# A nanobody against a Cytobacillus SCP2 domain-containing protein

A helical phenylalanine, with leucines and a valine nearby, gives this site on a Cytobacillus SCP2 domain-containing protein a greasy patch. Around it lie a strand, loops, an aspartate and several lysines. The binder is a nanobody, numbered sequentially along its chain rather than by an antibody scheme.

Target sequence: MVSIEELIYHFNQSLRVNDHILMMLKEPIRIRVELEQNLMYLTLDRKRLLIKHTRPLKNYHINIQTTADHFHSLLQGRTSLKKQVDEKHIILKSTFRQLLKLDAIFVLNQK

Starting nanobody: DVQLVESGGGLVQPGGSLRLSCAASESDFILDSMAWYRQGPGEQRELVAVISVFGRTTYADSVKGRFTISRDNAKNMVYLLMSNLRPEDTAVYYCNRDGKGPWGQGTQVTVSS

This is the structural model for those sequences.
Amino acid sequence: MVSIEELIYHFNQSLRVNDHILMMLKEPIRIRVELEQNLMYLTLDRKRLLIKHTRPLKNYHINIQTTADHFHSLLQGRTSLKKQVDEKHIILKSTFRQLLKLDAIFVLNQK
Amino acid sequence: DVQLVESGGGLVQPGGSLRLSCAASESDFILDSMAWYRQGPGEQRELVAVISVFGRTTYADSVKGRFTISRDNAKNMVYLLMSNLRPEDTAVYYCNRDGKGPWGQGTQVTVSS
Repeated sequence: MVSIEELIYHFNQSLRVNDHILMMLKEPIRIRVELEQNLMYLTLDRKRLLIKHTRPLKNYHINIQTTADHFHSLLQGRTSLKKQVDEKHIILKSTFRQLLKLDAIFVLNQK
Repeated sequence: DVQLVESGGGLVQPGGSLRLSCAASESDFILDSMAWYRQGPGEQRELVAVISVFGRTTYADSVKGRFTISRDNAKNMVYLLMSNLRPEDTAVYYCNRDGKGPWGQGTQVTVSS
């Protein structure tokens, strides 16, 4: 199992060259991920791509509750956010529009 | 915290149709499966239909083919279209987030001649 930092690195390498996704990231997306025992604070934007922060952010557009295995599978492109939400492996607090946007980003970033 | 309000019930003849609505009081909530339940006189609340966030549905055997659950996620609405109604469908109908959280007042459906 690769580290979350390595997964983010590879995710960003694919993201950096995908003009369609970069155009979707006009505004930063602030994401809070609650894994079973850990919290992660992420931003996704056009300039810095996916960044893991050491400190909490002021607020979040998307709150994700899941397990490390499911989140890692999502970043690896082994599954889609849509499927994970429908199967209740991921519980999401966001607007529906933000869910669709994030799902599209993950799908487009797959090879 | 989301409060759900059911509406659309009424008195209808056997064979008739009704469309129930379920409205969330707030626009921002946890995206999850939504369900309709019903409770007849002296009975326990029973599951009628479930719809996932992206529209996958399941139904109790007693209503399959007659009832259709649907949702509009942009409006935070859930619907139950009931067709070919029978006297045994008489109940108070409730919507809920997959059996979680507080129950609303429900909406009475009465099927009688």

All structures and changes in binding come from computer prediction, not from the lab. Each trial alters the running best, initially the starting design. Replaced residues always belong to the binder, and the partners they touch belong to the target. Replacements come in groups, so none can be credited or blamed alone.

## Trial 1

The replacements are S to A at position 52 (CDR2) and D to S at position 98 (CDR3). S52 hydrogen-bonds to the target's D86, and D98 forms a salt bridge with its K88. As a result of these changes, predicted affinity decreases. No reliable pose emerges, but alanine lacks the hydroxyl and serine the charge, so both polar links may suffer.

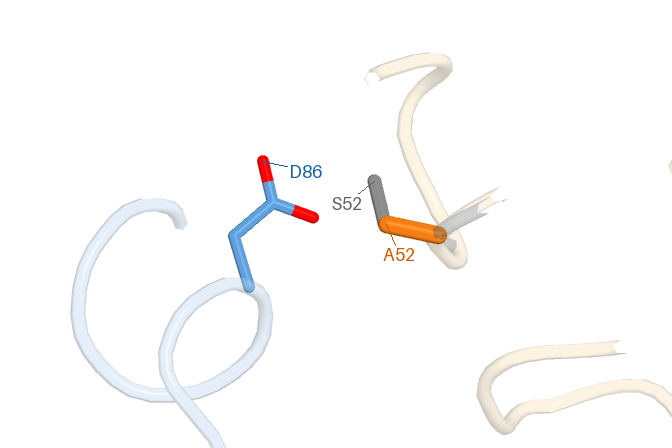
S to A at position 52, overlaid on the earlier pose near D86, with the old side chain gray, the new one orange and target residues blue. Each close-up shows one of several predicted models, with close polar atoms joined by dashes; the description keeps to bonds found in a majority of the models.

## Trial 2

In CDR2, V to L at position 53 accompanies R to Y at position 56. V53 rests against V85 and F96, while R56 only grazes D86. For the binder carrying both, the modelled association is disfavored relative to the running best. Its placement is uncertain. Leucine may crowd the patch, and tyrosine removes a positive charge near the aspartate.

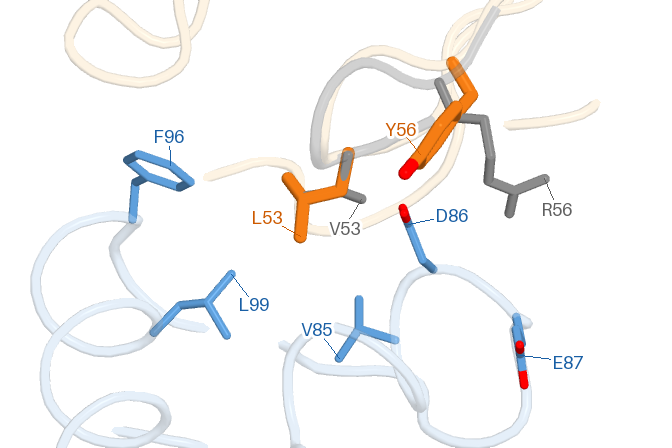
V to L at position 53 and R to Y at position 56, near V85, D86 and F96.

## Trial 3

This trial makes F to L at position 29 (CDR1), S to T at position 52 and F to L at position 54 (CDR2). F29 brushes K93 and S94, S52 bonds to D86, and F54 lies against K82, D86, F96 and L99. Once these are made, the binder is expected to grip more loosely than the running best. It finds no dependable pose. Leucine plausibly covers less of the patch than the ring of F54.

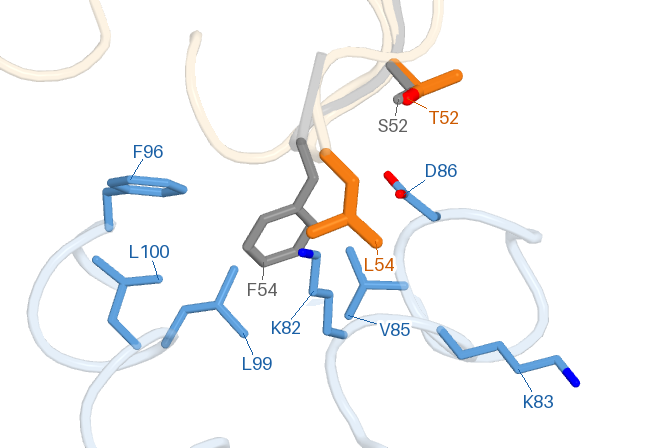
F to L at position 54 and S to T at position 52, overlaid on the earlier pose near K82, D86 and F96.

## Trial 4

Here F to S at position 29 joins S to P at position 33 and S to T at position 52. F29 skims K93 and S94, S33 skims K88, and S52 bonds to D86. With these in place, the binder underperforms the running best in the prediction. Its contacts cannot be read reliably, though proline could distort CDR1.

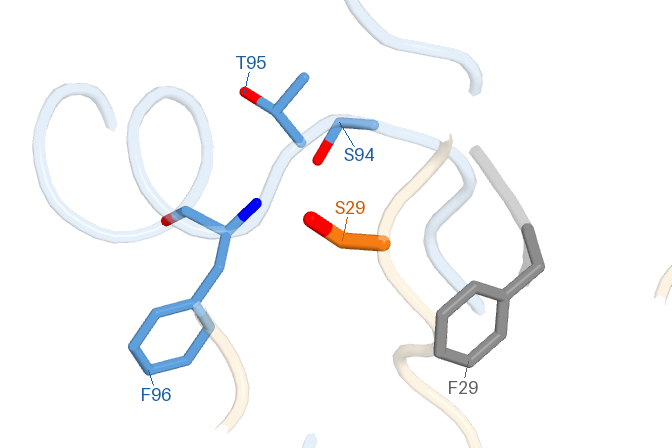
F to S at position 29, overlaid on the earlier pose near S94, T95 and F96.

## Trial 5

CDR1 takes F to Q at position 29 and I to Y at position 30. F29 has little contact with K93 and S94, and I30 leans on K93. The likely effect is that predicted binding gets stronger, and this variant becomes the running best.

Q29 makes a backbone-to-backbone hydrogen bond with S94. Y30 lies against Q65, I91 and K93 and hydrogen-bonds to Q65. The ring probably covers more of the strand surface, while glutamine may help indirectly, since its bond does not use the side chain.

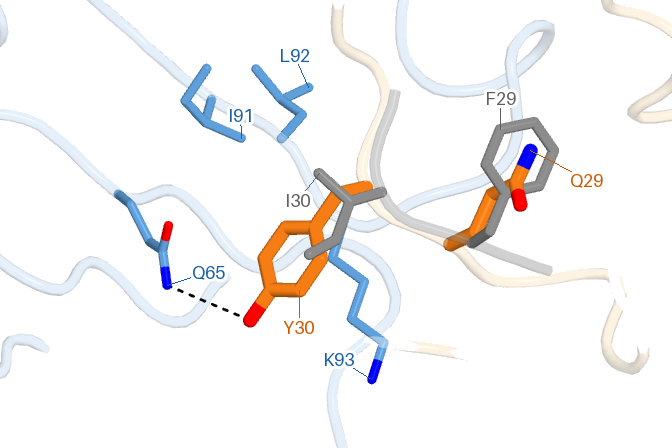
I to Y at position 30 and F to Q at position 29, near Q65, I91 and K93.

## Trial 6

The replacements are D to G at position 32 and R to M at position 56. D32 forms a salt bridge with K88, and in the running best R56 now forms one with D86. As a result of the pair, computed affinity decreases sharply. No trustworthy pose appears. Neither new residue is charged, so losing both bridges is a reasonable explanation.

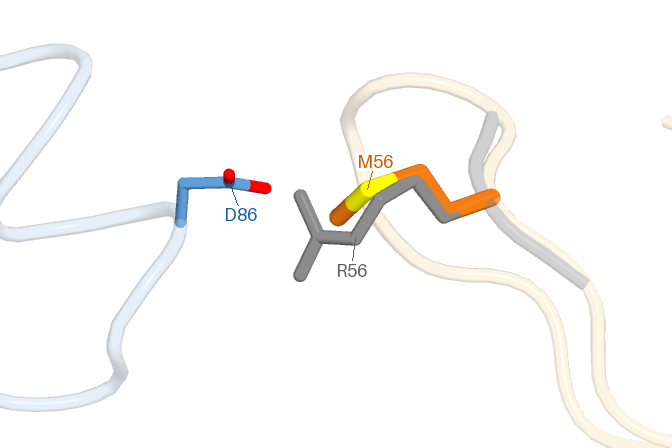
R to M at position 56, overlaid on the earlier pose near D86.

## Trial 7

Y to N at position 30 comes with V to T at position 53 and F to Y at position 54. Y30 contacts Q65, I91 and K93, V53 meets V85 and F96, and F54 spans K82, V85, D86, F96 and L99. For this binder, the predicted association is strongly disfavored relative to the running best. The pose is unresolved. Asparagine gives up the ring, and the new hydroxyls may suit the greasy patch poorly.

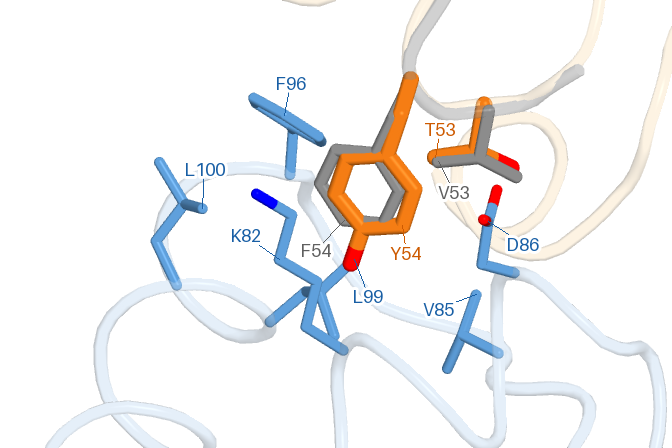
F to Y at position 54 and V to T at position 53, overlaid on the earlier pose near V85, F96 and L99.

## Trial 8

This trial pairs L to R at position 31 with D to Y at position 32. L31 bonds backbone to backbone with L92 and touches L99, while D32 pairs with K88. Once both are made, the modelled grip is far looser than that of the running best. The binder cannot be placed with confidence. The changes add positive charge and remove negative charge beside a lysine-rich surface, which probably hurts.

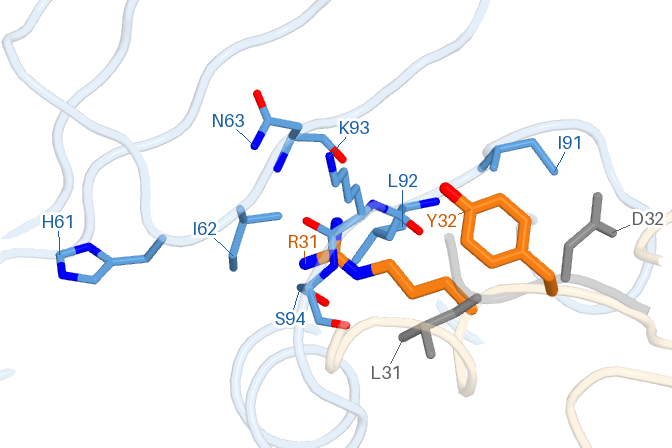
L to R at position 31 and D to Y at position 32, overlaid on the earlier pose near L92, K93 and S94.

## Trial 9

The replacements are L to V at position 31, S to R at position 52 and F to Y at position 54. L31 meets L92 and L99, S52 now only grazes D86, and F54 covers the patch around F96. With these in place, the binder is predicted to underperform the running best badly. No convincing pose results. Arginine could complement D86 in principle, but may be too large here.

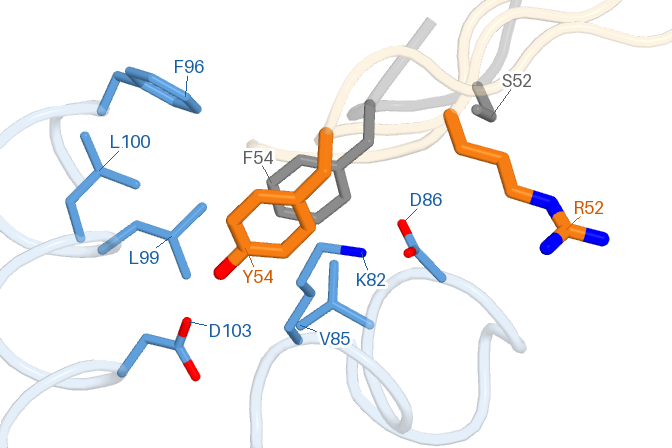
F to Y at position 54 and S to R at position 52, near K82, D86 and F96.

## Trial 10

Q to S at position 29 joins D to N at position 32 and D to G at position 98. Q29 bonds through its backbone to S94, and both aspartates pair with K88. The likely effect is that modelled binding gets much weaker. The geometry is uncertain, but K88 is left without either acidic partner, a plausible cause.

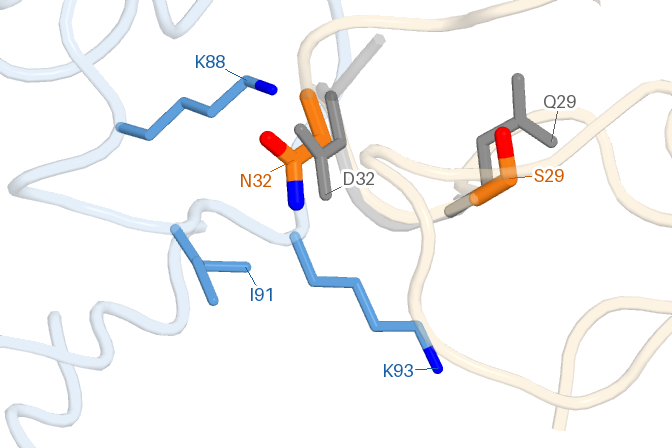
Q to S at position 29 and D to N at position 32, near K88, I91 and K93.

## Trial 11

Here L to T at position 31 accompanies F to Y at position 54. Both old side chains touch L99, and F54 also reaches K82, V85, D86 and F96. As a result of the replacements, predicted affinity falls steeply. No pose is well supported. Each adds a hydroxyl near nonpolar surface, where shedding its water may be costly.

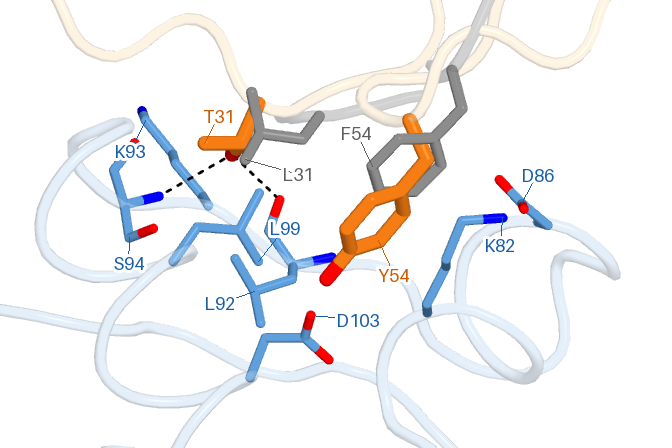
F to Y at position 54 and L to T at position 31, near D86, L92 and L99.

## Trial 12

The replacements are L to M at position 31 and V to F at position 53. L31 meets L92 and L99, and V53 sits against V85 and F96. For the binder carrying them, the computed association is heavily disfavored relative to the running best. Its position remains unclear. Both residues stay nonpolar, which suggests that shape matters as well as greasiness.

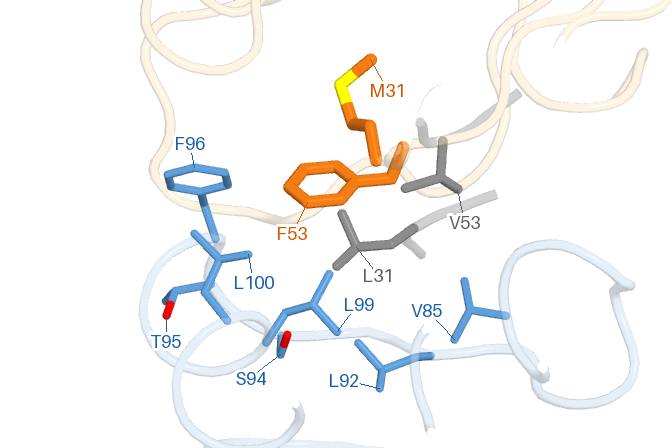
V to F at position 53 and L to M at position 31, near V85, F96 and L99.

## Trial 13

CDR1 takes D to N at position 28 and L to I at position 31. D28 lightly touches K93, S94 and T95, while L31 bonds to the L92 backbone and contacts L99. Once these are made, the binder is expected to grip more tightly than the running best, and takes its place.

N28 rests on S94 and hydrogen-bonds to its backbone. I31 keeps the L92 bond and touches F96 as well as L99. Isoleucine's early branch and length may together fit the patch well. The gain comes even though Y30 loses Q65 and V53 eases away from V85.

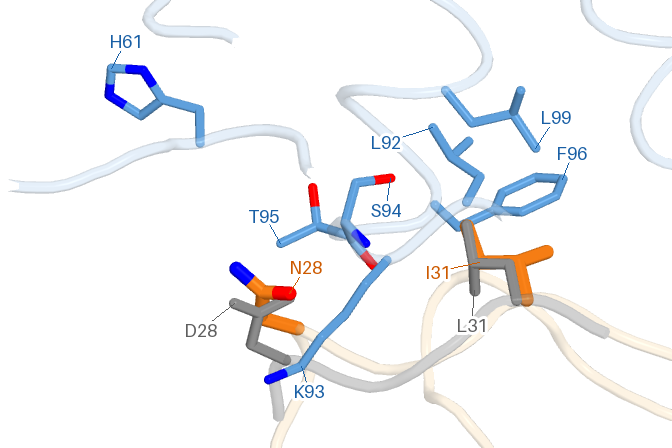
L to I at position 31 and D to N at position 28, near L92, S94, F96 and L99.

## Trial 14

This trial makes Y to D at position 30, I to V at position 31 and R to Y at position 56. Y30 lies along I91 and K93, I31 meets L92, F96 and L99, and R56 pairs with D86. With these in place, the binder falls far short of the running best in the prediction. No firm pose emerges. Less nonpolar contact and a missing salt bridge could both contribute.

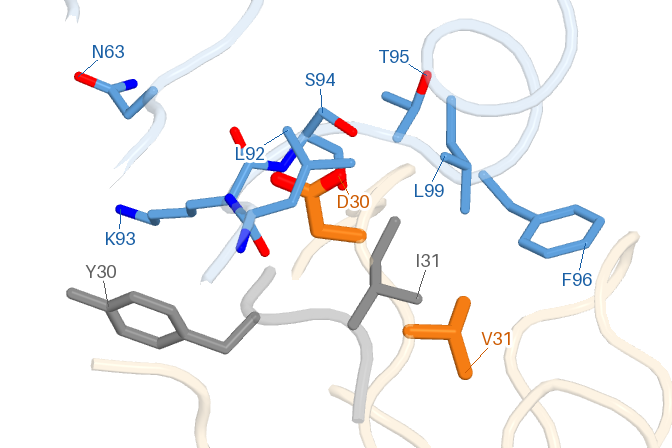
I to V at position 31 and Y to D at position 30, overlaid on the earlier pose near K93, F96 and L99.

## Trial 15

S to E at position 27 joins N to T at position 28 and D to L at position 98. S27 skims S94, T95 and F96, N28 bonds to the S94 backbone, and D98 pairs with K88. The likely effect is that predicted binding gets far weaker.

E27 remains peripheral, T28 touches K93 and S94 without the hydrogen bond, and L98 scarcely reaches K88. The binder's S33 gains a hydrogen bond to K88, and its K100 no longer sits close to that like charge. These benefits apparently cannot offset the lost bond and salt bridge.

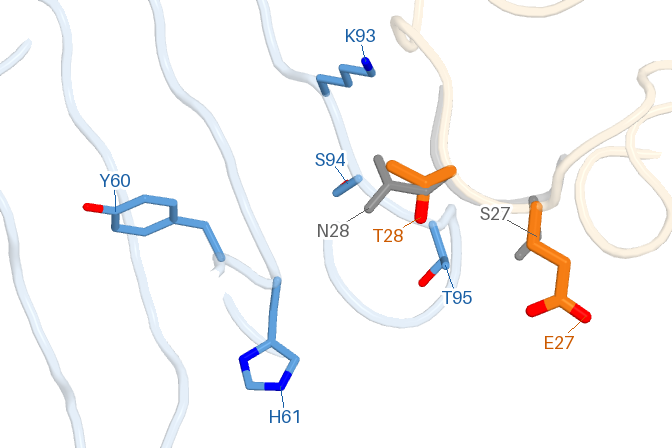
N to T at position 28 and S to E at position 27, near K93, S94 and T95.

## Trial 16

The replacements are S to A at position 27, N to W at position 28 and V to P at position 53. N28 bonds to S94, whereas S27 and V53 make only glancing contacts. As a result of the changes, modelled affinity decreases greatly. There is no reliable pose to explain why, though proline may bend CDR2 out of shape.

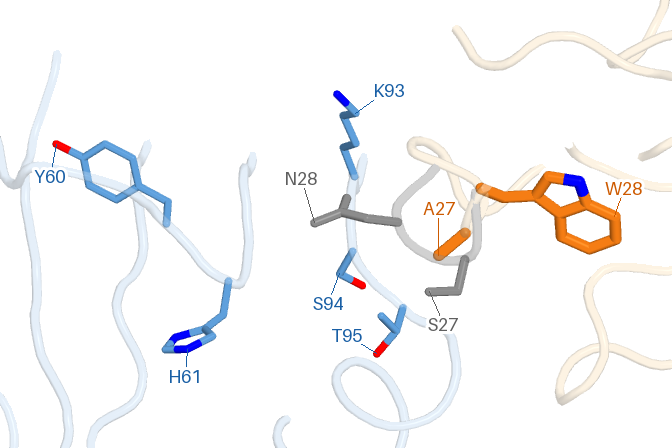
N to W at position 28 and S to A at position 27, overlaid on the earlier pose near K93, S94 and T95.

## Trial 17

Y to W at position 30 comes with V to Y at position 53. Y30 rests on I91 and K93, and V53 brushes V85, D86 and F96. For this binder, the predicted association is strongly disfavored relative to the running best. Its placement is doubtful. Both side chains grow, so crowding is a possible cause.

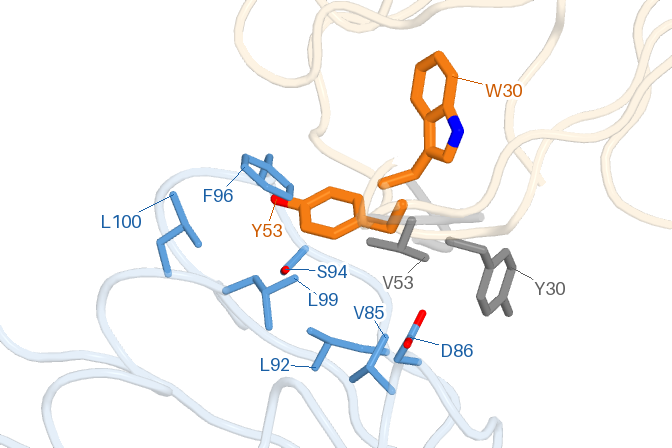
Y to W at position 30 and V to Y at position 53, overlaid on the earlier pose near V85, L92 and F96.

## Trial 18

This trial makes S to T at position 27, N to Y at position 28 and R to K at position 56. S27 skims S94, T95 and F96, N28 bonds to the S94 backbone, and R56 pairs with D86. Once these are made, the binder is predicted to grip more tightly, and it becomes the running best.

Y28 lies against K93 and S94 and hydrogen-bonds to N63. K56 preserves the salt bridge, and T27 stays marginal. Tyrosine may help by combining a broad ring with a polar tip that reaches N63, something tryptophan might not manage.

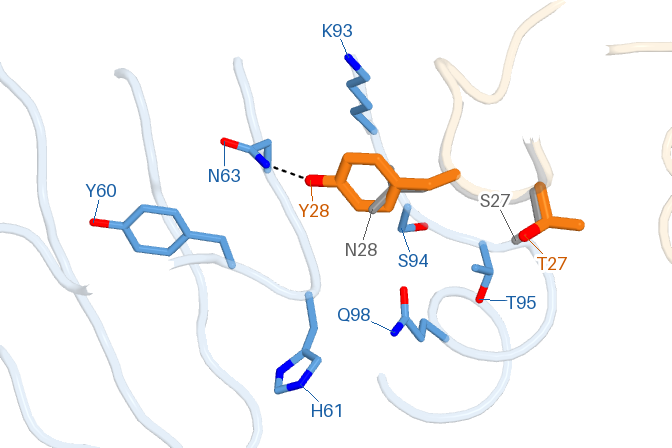
N to Y at position 28 and S to T at position 27, near N63, K93 and S94.

## Trial 19

The replacements are S to L at position 33 and D to T at position 98. In the running best, S33 hydrogen-bonds to K88 and D98 forms a salt bridge with it. With both changes in place, the binder is computed to underperform the running best by a wide margin. No credible pose appears. Stripping a hydrogen bond and a countercharge from the same lysine probably explains the drop.

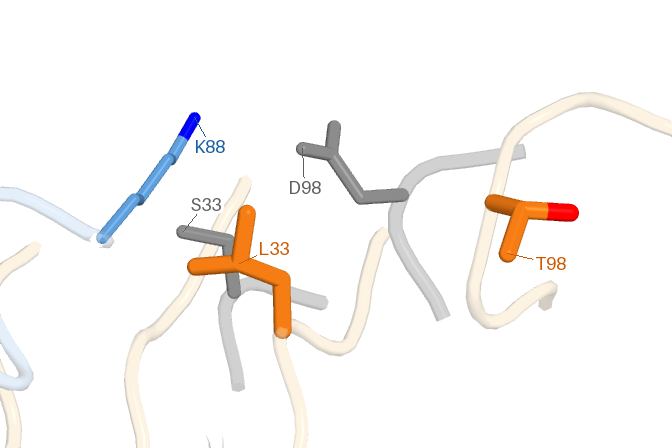
S to L at position 33 and D to T at position 98, overlaid on the earlier pose near K88.

## The final design

The best design comes from trial 18 and retains the surviving replacements of trials 5 and 13, so it differs from the start by T27, Y28, Q29, Y30, I31 and K56. It is predicted to bind far better than the start, though its modelled interface is only moderately confident.

Final nanobody: DVQLVESGGGLVQPGGSLRLSCAASETYQYIDSMAWYRQGPGEQRELVAVISVFGKTTYADSVKGRFTISRDNAKNMVYLLMSNLRPEDTAVYYCNRDGKGPWGQGTQVTVSS

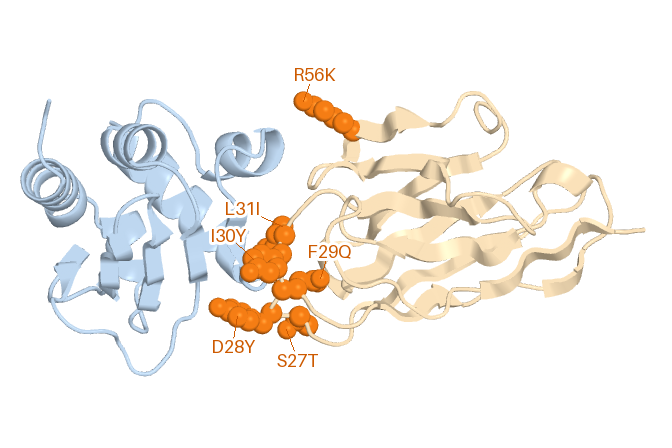
The final complex, with the target pale blue, the binder pale orange and side chains that differ from the start as orange spheres.

## What this target wants

The predictions favor a CDR1 that follows the target's strand and adjoining loop, with backbone hydrogen bonds from binder positions 31 and 29 to L92 and S94. Tyrosines at positions 28 and 30 flank K93, one reaching N63 and the other I91.

For the target's greasy patch, they favor isoleucine at position 31 against F96 and L99, and phenylalanine at position 54 against K82, D86 and F96. The binder's framework residue N73 also touches F96, but is untested. Every variant that replaces F54 or V53 fares worse, as do those with polar, shorter or unbranched residues at position 31.

The target's K88 appears to want aspartates at positions 32 and 98, supported by serine at 33. The binder's K100 remains a nearby like charge whose replacement is untested. The target's D86 is served by serine at 52 and a positive residue at 56.

With the caution that no replacement is tested alone, the predictions favor keeping these charge pairs and avoiding prolines at positions 33 and 53, extra bulk at 53 and new hydroxyls against the greasy patch.